# Antibody substitutions against a Cohnella adhesin

A phenylalanine on a strand of the target, an adhesin from Cohnella, met the starting antibody Fv in two ways: it hydrogen-bonded through its backbone to CDR-H3, and it packed against an isoleucine of that loop. All structures and binding outcomes here were computed, and none came from an experiment.

Target sequence: MKISDEAKVILTSALAENDCDCLRVISEAYCCGPELSFELNKRQAHDTATTINGIVVVMDAQTTSKAENITITTNDVGELVMEDAGPSCCS

Starting Fv: VH: QVQLVQSGSELKKPGASVKVSCKASGYTLTSRSMNWVRQAPGQGLEWMGWINGNTGIPTYAQGFTGRFVFSLDTSVSTAYLQISSLKAEDTAVYYCARSTPITITRYGWLYKMDVWGQGTTVTVSS VL: DIQMTQSPSTLSASVGDRVTITCRASQSIGNGLAWYQQKPGKAPKLLIYKAFSLQSGVPSRFSGSGSGTEFTLTISSLQPDDFATYYCQQNGYSRSTFGQGTKLEIK

Predicted starting complex, target first:
């Protein structure tokens, strides 16, 4: 999993302004299986976390492998996007 | 305490311009996008678009790509909506509302519009 | 753009009733839906975000459900303060759309 320098700037500000300190990876059911999303959250004592480009990310064993090919970056209008280099089954 | 305080009511003639202000306090203006929402008399809410607080790049909804301009002045923590060549159909209440990011997905961010300005009534009549 | 259609347009109900307002998206929006309450002369107030999540300070009699294209707002026991107009909103993908509104009236 990667976080661009541009995304780091935005995420750092968003976390601070929301009284949050991490991204929590959530696996949600979708048409071809689970897809990941990243929620602004507060770290808990039992969380397993890693730091990616200065951003604390909370994942479990299941979500860690699925996040491997994900990049959080910005688009051409400066908004955060998630790019997934892994195979997609719904296109 | 996060607040958005808008400028007062405006009475304008067709063809004039108006600039509505939205002053933010209790948070950093550049940390969030600012939405503009229109409500014509007796009608529902209509999203006009938003401006990215960090980049200053606006996105306009369909139908708002011409006479409507969003801008920021970060030195006074204020967002602006400017409407040029006013028409009678521009008569409405105009709201600013900040977007708070919730979750990033492969389709983009999910947001909530958690704080709203009190609204600014713009009346356009001959 | 994604179109959001609310039903009913107007709903009459009594204090203590359970009421349900429906919102339909023209395409799947996952759980990217919010509900707002608006009283005459006031700005809208966020009630529900991410389809299910209750905004801070909103009474627990409000709840949201649904995903994909069909969503509901439920008020479990209607109070006098709940007579207002309600809007759904899809609020993702850098562009947003409101439903046309549902007016909740006494009686």

Numbering is sequential along each chain. Antibody residues are marked VH or VL, and unmarked residues are the target's. Each design was built on, and compared with, the best so far, called the incumbent.

## Design 1: VH Gly31, VH Asn50, VL Tyr30

Glycine went in place of VH Ser31, which lay against Glu17, and asparagine in place of VH Trp50, which touched Glu79. Tyrosine replaced VL Gly30, which had no stable partner. Computed binding went up, and this design became the incumbent.

The new tyrosine rested on target Tyr30 and Glu35, while both VH positions gave up contact. The added aromatic surface may explain the gain, though it was not tested alone.

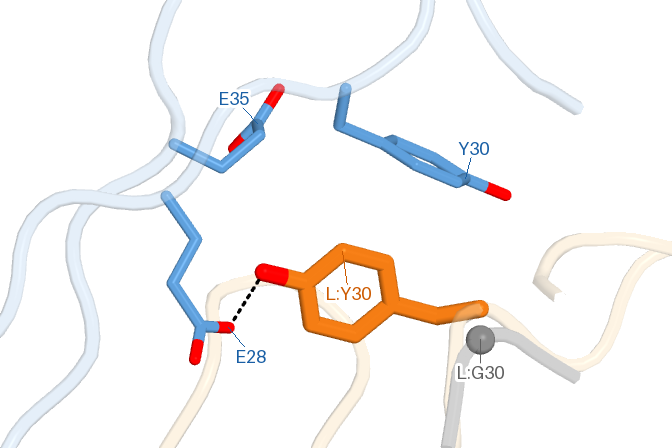
Tyrosine (orange) in place of VL Gly30 (gray), with target Glu28, Tyr30 and Glu35 (blue). Only one of the repeated predictions is pictured each time, with dashes for its possible hydrogen bonds; the description keeps to bonds found in a majority of the models.

## Design 2: VH Lys32, VH Ala103

Lysine replaced VH Arg32, which hydrogen-bonded to Asn18 and the Glu17 backbone, and alanine replaced VH Thr103, which touched Glu39. The design was predicted to bind better, and both substitutions were kept.

Both residues preserved those contacts. Elsewhere, VH Thr105 met Ser37, and CDR-L1 gained hydrogen bonds to target Ala29 and Tyr30. Smaller side chains may have let the loops settle more closely.

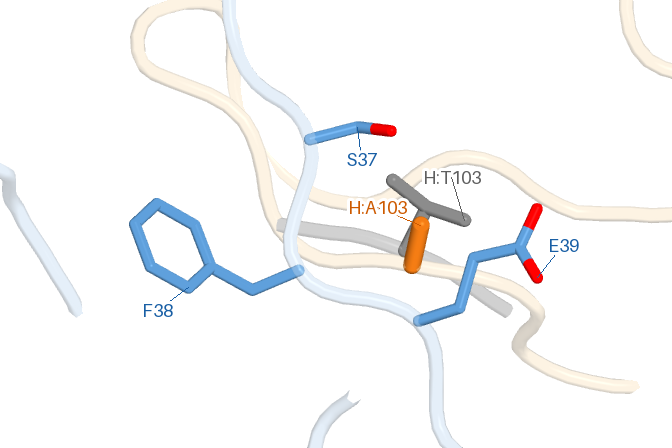
Alanine in place of VH Thr103, with target Ser37, Phe38 and Glu39.

## Design 3: VH Tyr31, VH Met107, VL Asn28, VL Val30

Tyrosine went in place of VH Gly31, which grazed Glu17 and Asn18, and methionine in place of VH Tyr107, which contacted target Tyr30 and Ser88. Asparagine replaced VL Ser28 and valine replaced VL Tyr30, both hydrogen-bond partners of target Tyr30. Together they were predicted to impair binding.

The methionine found no lasting contact, and the valine kept only packing on target Tyr30. Losing both rings probably outweighed the new packing of VH Tyr31 on Glu17 and VL Asn28 on Cys90.

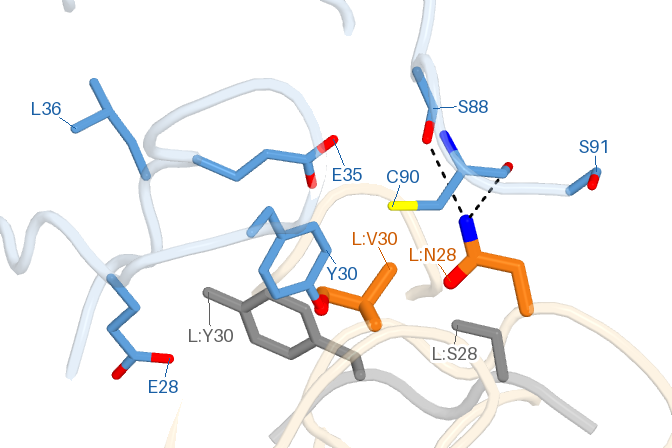
Valine in place of VL Tyr30 and asparagine in place of VL Ser28, with target Tyr30, Glu35 and Cys90.

## Design 4: VH Asn31, VH Arg101

Asparagine replaced the lightly engaged VH Gly31, and arginine replaced VH Pro101, which sat against Asn18 and Leu40. Computed binding was about level, so the incumbent stayed.

The asparagine hydrogen-bonded to Ser13 and the arginine lay on Ala14, perhaps just offsetting the proline's lost packing.

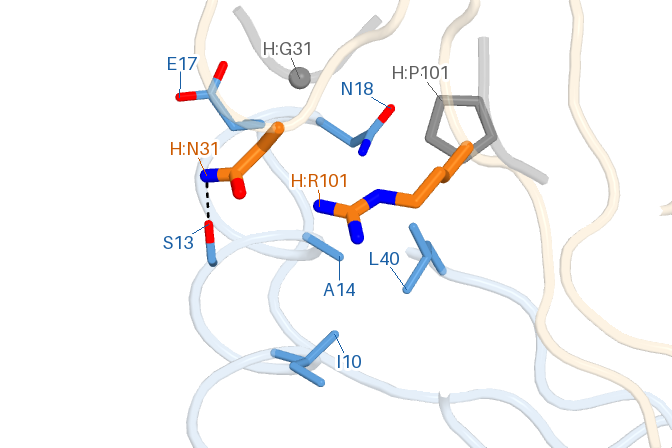
Arginine in place of VH Pro101 and asparagine in place of VH Gly31, with target Ser13, Ala14, Asn18 and Leu40.

## Design 5: VH Ser101, VH Tyr104, VH Ser105, VL Leu52

Tyrosine went in place of VH Ile104, which nestled among Phe38, Leu80 and Met82. Serines replaced VH Pro101, on Asn18 and Leu40, and VH Thr105, on Ser37. Leucine replaced VL Phe52, which had no stable contact. This was a far poorer predicted binder.

The Fv shifted. The tyrosine kept the backbone bond to Phe38 but traded Leu80 for Val81, and both serines made only glancing contact. The ring may have been too bulky for this hydrophobic patch.

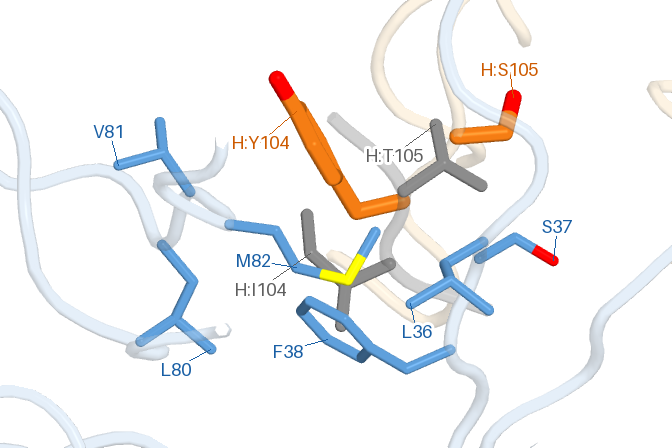
Tyrosine in place of VH Ile104 and serine in place of VH Thr105, with target Ser37, Phe38, Leu80 and Met82.

## Design 6: VH Arg32, VH Asn105

Arginine returned in place of VH Lys32, which bonded to Asn18 and the Glu17 backbone, and asparagine replaced VH Thr105 beside Ser37. The predicted effect was negative.

The arginine exchanged the backbone bond for a salt bridge with Glu17, the asparagine still touched Ser37, and VL Asn31 lost its bond to Ala29. These modest changes did not clearly explain the decline.

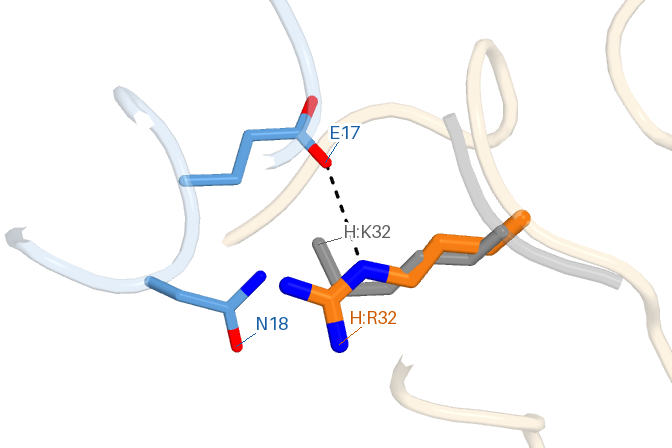
Arginine in place of VH Lys32, with target Glu17 and Asn18 and the old binder overlaid on the new pose.

## Design 7: VH Arg101, VH Val102, VL Trp96

Arginine replaced VH Pro101, on Asn18 and Leu40, and valine replaced VH Ile102, whose backbone paired with that of Leu40. Tryptophan went in place of the unengaged VL Ser96. Predicted binding hardly moved, and nothing was carried forward.

The arginine only brushed the target, and the tryptophan found no partner. Valine kept the backbone bond, which needs no particular side chain.

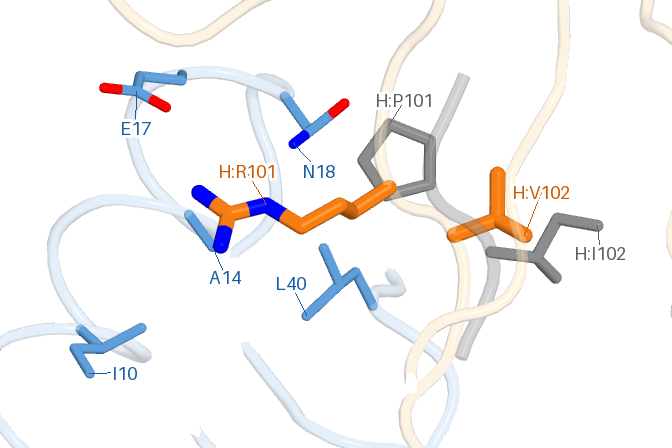
Arginine in place of VH Pro101 and valine in place of VH Ile102, with target Ala14, Asn18 and Leu40.

## Design 8: VH Ser31, VH Asn101, VH Val102, VH Arg107

Serine replaced VH Gly31 near Glu17, while asparagine and valine replaced VH Pro101 and VH Ile102, both in contact with Leu40. Arginine went in place of VH Tyr107, the partner of target Tyr30 and Ser88. Computed binding went down.

The serine met Glu17 and the valine held its backbone bond, but the asparagine packed poorly and the arginine settled on nothing. Losing the tyrosine was a plausible cause.

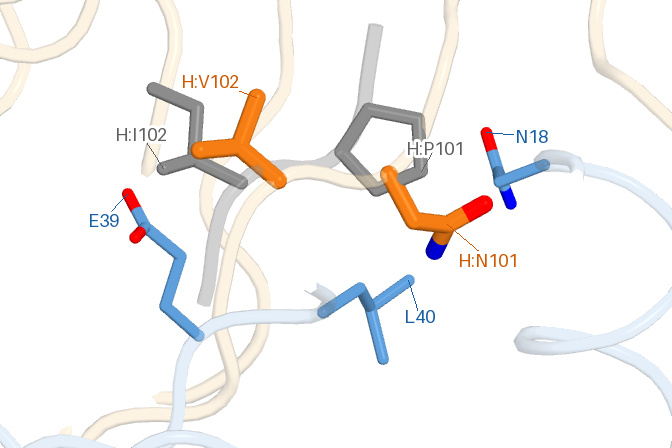
Valine in place of VH Ile102 and asparagine in place of VH Pro101, with target Asn18, Glu39 and Leu40.

## Design 9: VH Ser31, VH Arg32, VH Leu102, VH Gln103

Serine and arginine replaced VH Gly31 and VH Lys32, beside Glu17 and Asn18. Leucine went in place of VH Ile102, paired with Leu40, and glutamine in place of VH Ala103, on Glu39. The design was predicted to bind worse.

The glutamine hydrogen-bonded to Ser37, but the Fv moved and VH Ile104 lost its packing on Phe38. A longer side chain at VH 103 may have displaced the loop.

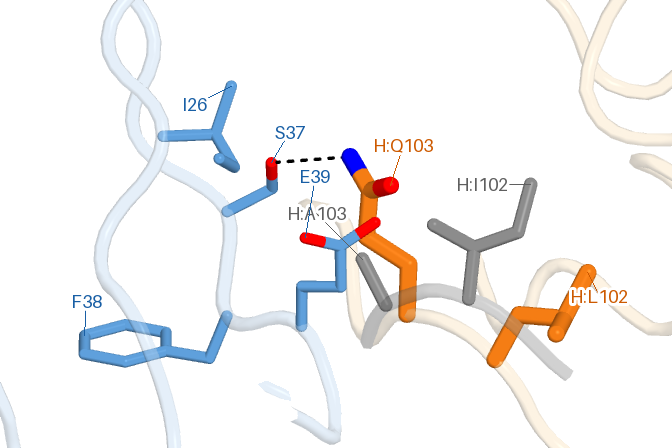
Glutamine in place of VH Ala103 and leucine in place of VH Ile102, with target Ser37, Phe38 and Glu39.

## Design 10: VH Met102, VH Phe103, VL Asp30, VL Arg50

Methionine and phenylalanine replaced VH Ile102 and VH Ala103, along Leu40 and Glu39. Aspartate went in place of VL Tyr30, which contacted target Glu28, Tyr30 and Glu35, and arginine in place of VL Lys50, salt-bridged to Glu28 and Glu39. Computed binding fell sharply.

In an altered pose, the phenylalanine reached Ile26, the arginine lost the Glu39 bridge, and the aspartate was disengaged. Nearby target glutamates probably repelled the aspartate, and bulk at VH 103 may have added strain.

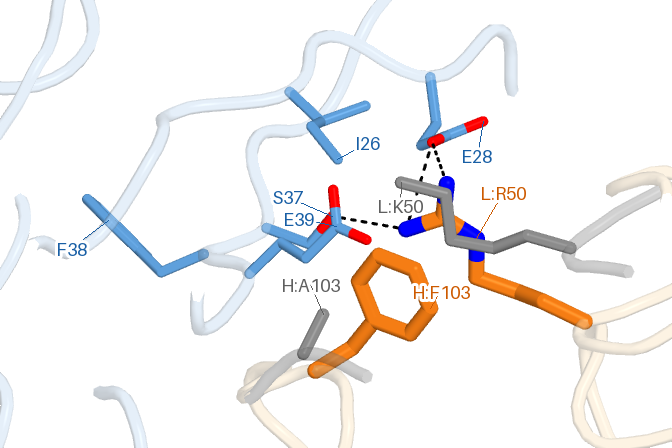
Arginine in place of VL Lys50 and phenylalanine in place of VH Ala103, with target Ile26, Glu28 and Glu39.

## Design 11: VH Lys31, VH Gln105, VH Thr106, VL Tyr50

Lysine replaced VH Gly31 near Glu17, and glutamine replaced VH Thr105 on Ser37. Threonine went in place of VH Arg106, which bridged to Glu35 and bonded to the Gly86 and Pro87 backbone. Tyrosine replaced VL Lys50, the partner of Glu28 and Glu39. The predicted effect was strongly negative.

The Fv shifted, with the threonine just skimming Pro34 and Met82. The tyrosine hydrogen-bonded to Glu28 and Ser37, but neutral groups were probably poor substitutes for positive charges on this acidic surface.

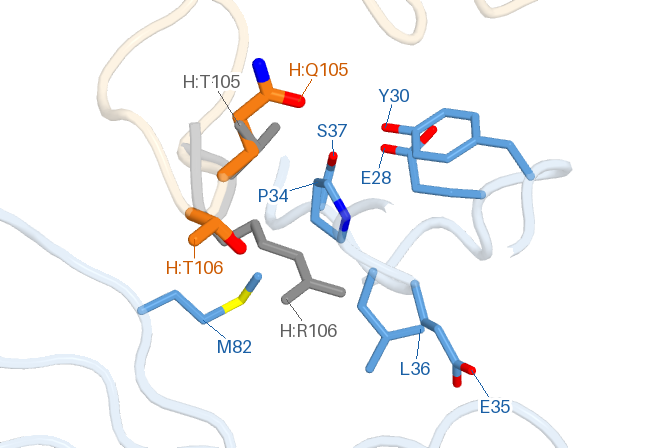
Threonine in place of VH Arg106 and glutamine in place of VH Thr105, with target Pro34, Glu35, Ser37 and Met82.

## Design 12: VH Val102, VL Pro28, VL Phe30, VL Gly52

Valine replaced VH Ile102, paired with Leu40, and glycine replaced the unengaged VL Phe52. Proline and phenylalanine went in place of VL Ser28 and VL Tyr30, both hydrogen-bonded to target Tyr30. This was a better predicted binder and became the incumbent.

The proline lay against target Tyr30 and Cys90, and the phenylalanine against target Glu28, Tyr30, Glu35 and Leu36. VH Tyr107 gained a hydrogen bond to Glu35. Broader packing apparently repaid the lost hydrogen bonds, although no substitution was isolated.

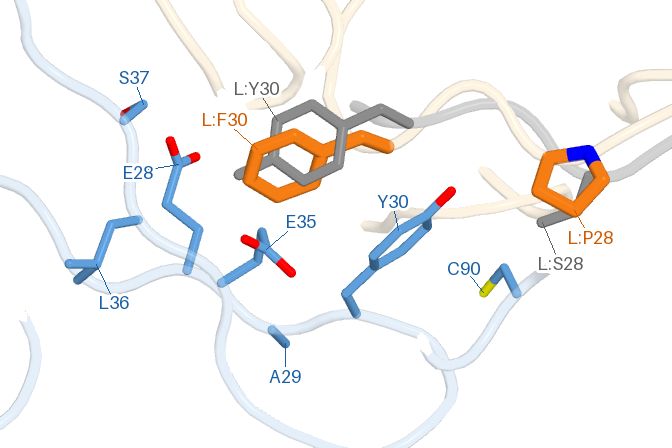
Phenylalanine in place of VL Tyr30 and proline in place of VL Ser28, with target Tyr30, Glu35, Leu36 and Cys90.

## Design 13: VH Leu104, VH Phe107, VL Tyr28

Leucine replaced VH Ile104, on Phe38, Leu80 and Met82, and phenylalanine replaced VH Tyr107, hydrogen-bonded to Glu35 and Ser88. Tyrosine went in place of VL Pro28, on target Tyr30 and Cys90. The design was predicted to bind far worse.

The leucine packed against Ile72 and Leu80, leaving Phe38 and Met82, and both new rings touched only target Tyr30. Even conservative changes, a moved branch and a missing hydroxyl, may have been costly.

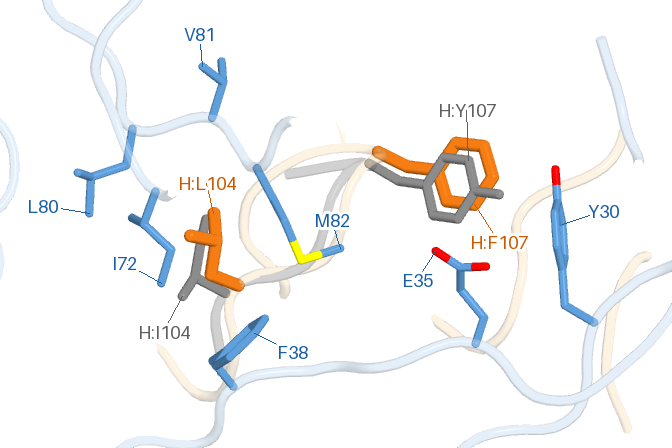
Leucine in place of VH Ile104 and phenylalanine in place of VH Tyr107, with target Tyr30, Phe38, Ile72 and Leu80.

## Design 14: VH Asn31, VH Trp107

Asparagine replaced VH Gly31, which grazed Glu17, and tryptophan replaced VH Tyr107, which engaged target Tyr30, Glu35 and Ser88. Computed binding was essentially unchanged, and the incumbent remained.

The asparagine rested on Glu17. The tryptophan lost the hydrogen bonds but still covered target Tyr30 and Glu35, so its larger ring may have compensated.

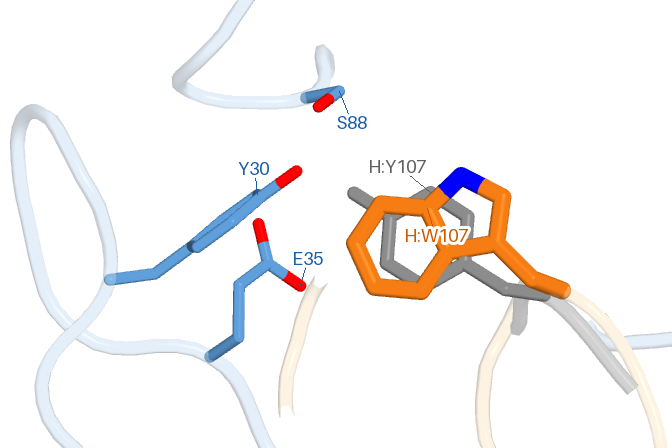
Tryptophan in place of VH Tyr107, with target Tyr30, Glu35 and Ser88.

## Design 15: VH Val105, VL Tyr50

Valine went in place of VH Thr105, on Ser37, and tyrosine in place of VL Lys50, which bridged Glu28 and Glu39. The pair was predicted to impair binding severely.

The tyrosine offered only a hydrogen bond to Ser37, the valine made scant contact, and VH Arg106 lost Met82 and Ala85. The missing salt bridges were the likeliest cause, though the valine may have contributed.

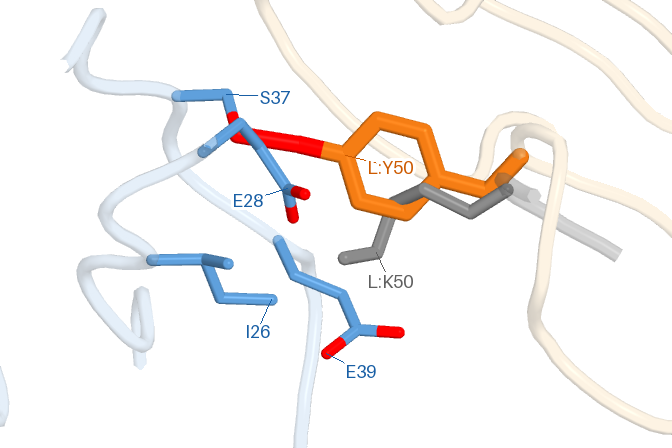
Tyrosine in place of VL Lys50, with target Glu28, Ser37 and Glu39.

## Design 16: VH Ile102, VH His103, VH Gln104, VL Val30

Isoleucine, histidine and glutamine replaced VH Val102, VH Ala103 and VH Ile104, which ran along Leu40, Glu39 and Phe38. Valine went in place of VL Phe30, packed around target Tyr30 and Glu35. Computed binding dropped steeply.

The Fv could not be placed reliably, so its contacts were unknown. A polar glutamine would be expected to suit the hydrophobic patch poorly.

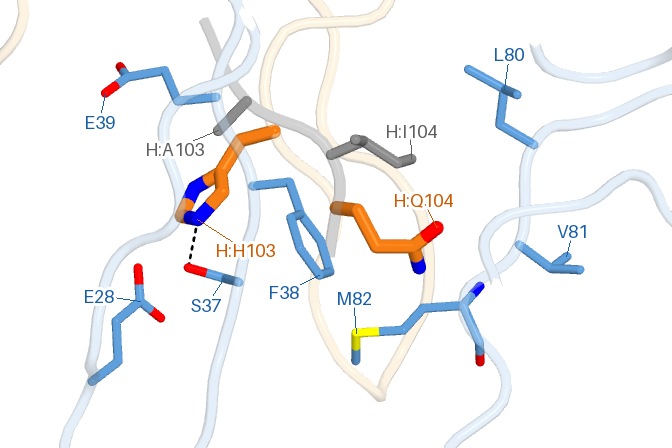
Glutamine in place of VH Ile104 and histidine in place of VH Ala103, with target Phe38, Glu39, Leu80 and Met82.

## Design 17: VH Val101, VH Gln107, VH Met109, VL Tyr53

Valine replaced VH Pro101, on Asn18 and Leu40, and glutamine replaced VH Tyr107, on target Tyr30 and Glu35. Methionine went in place of VH Trp109, which spanned Ala14, Leu40 and Leu80, and tyrosine in place of VL Ser53, which brushed Glu39. The result was a much poorer predicted binder.

The glutamine kept the bonds to Glu35 and Ser88, and the tyrosine bonded to Glu39. However, the pose changed, the valine packed loosely and the methionine reached only Glu79 and Leu80. Uncovering Leu40 probably contributed.

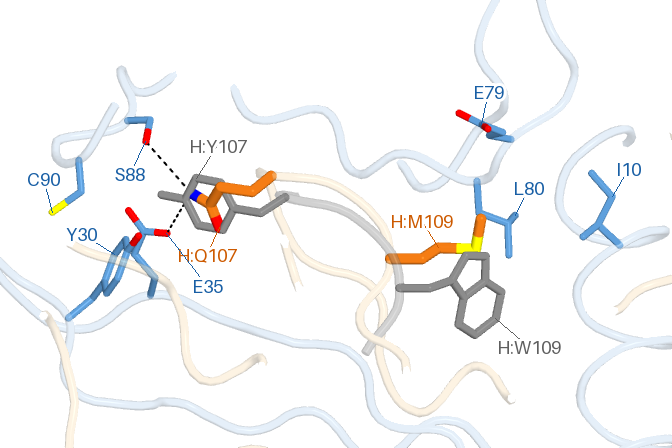
Glutamine in place of VH Tyr107 and methionine in place of VH Trp109, with target Glu35, Glu79, Leu80 and Ser88.

## Design 18: VH Thr107, VL Trp30, VL Met53

Threonine and tryptophan replaced VH Tyr107 and VL Phe30, both against target Tyr30 and Glu35. Methionine went in place of VL Ser53, near Glu39. Computed binding went down by a wide margin.

The Fv moved, and neither the threonine nor the methionine held a contact. The tryptophan touched target Tyr30 and Cys90, giving up Glu28, Glu35 and Leu36. Lost aromatic packing around Glu35 was a likely reason.

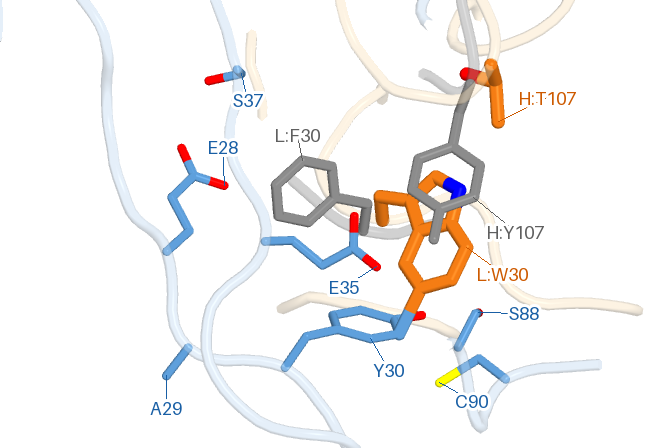
Tryptophan in place of VL Phe30 and threonine in place of VH Tyr107, with target Tyr30, Glu35, Ser88 and Cys90.

## The final incumbent

Design 12 was the best overall and was predicted to bind far better than the start. It carried VH Gly31, VH Lys32, VH Asn50, VH Val102, VH Ala103, VL Pro28, VL Phe30 and VL Gly52.

Final Fv: VH: QVQLVQSGSELKKPGASVKVSCKASGYTLTGKSMNWVRQAPGQGLEWMGNINGNTGIPTYAQGFTGRFVFSLDTSVSTAYLQISSLKAEDTAVYYCARSTPVAITRYGWLYKMDVWGQGTTVTVSS VL: DIQMTQSPSTLSASVGDRVTITCRASQPIFNGLAWYQQKPGKAPKLLIYKAGSLQSGVPSRFSGSGSGTEFTLTISSLQPDDFATYYCQQNGYSRSTFGQGTKLEIK

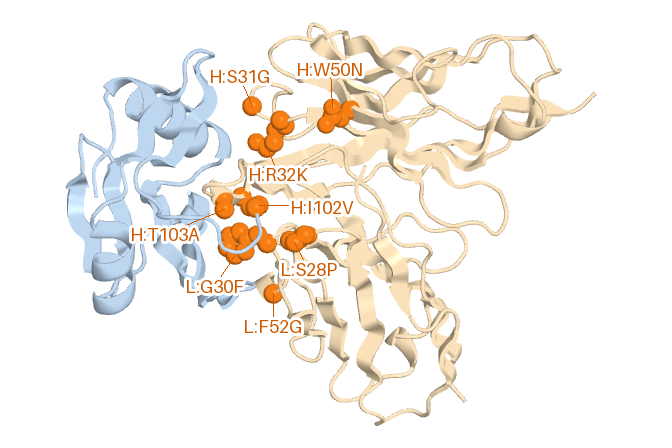
The final complex, with the target pale blue, the binder pale orange and side chains that differ from the start as orange spheres.

## What the predictions favored

Because substitutions came in groups, these preferences are inferences. At the core, the predictions favored backbone pairing of VH 102 and VH 104 with Leu40 and Phe38. Valine or isoleucine served at VH 102, with a small alanine at VH 103. VH Ile104 and VH Trp109 covered the hydrophobic surface of Phe38, Leu40, Leu80 and Met82.

Around that core, they favored positive charges facing the glutamates: VH Arg106 at Glu35, and VL Lys50 at Glu28 and Glu39. Target Tyr30 was best served by VL Pro28, VL Phe30 and tyrosine or tryptophan at VH 107. Lysine was preferred to arginine at VH 32, beside Glu17 and Asn18.

The predictions disfavored designs that enlarged VH 103, replaced VH Ile104, VH Thr105 or VH Trp109, gave up the salt bridges, or removed the ring at VH 107 or VL 30. New hydrogen bonds elsewhere did not make up for those changes.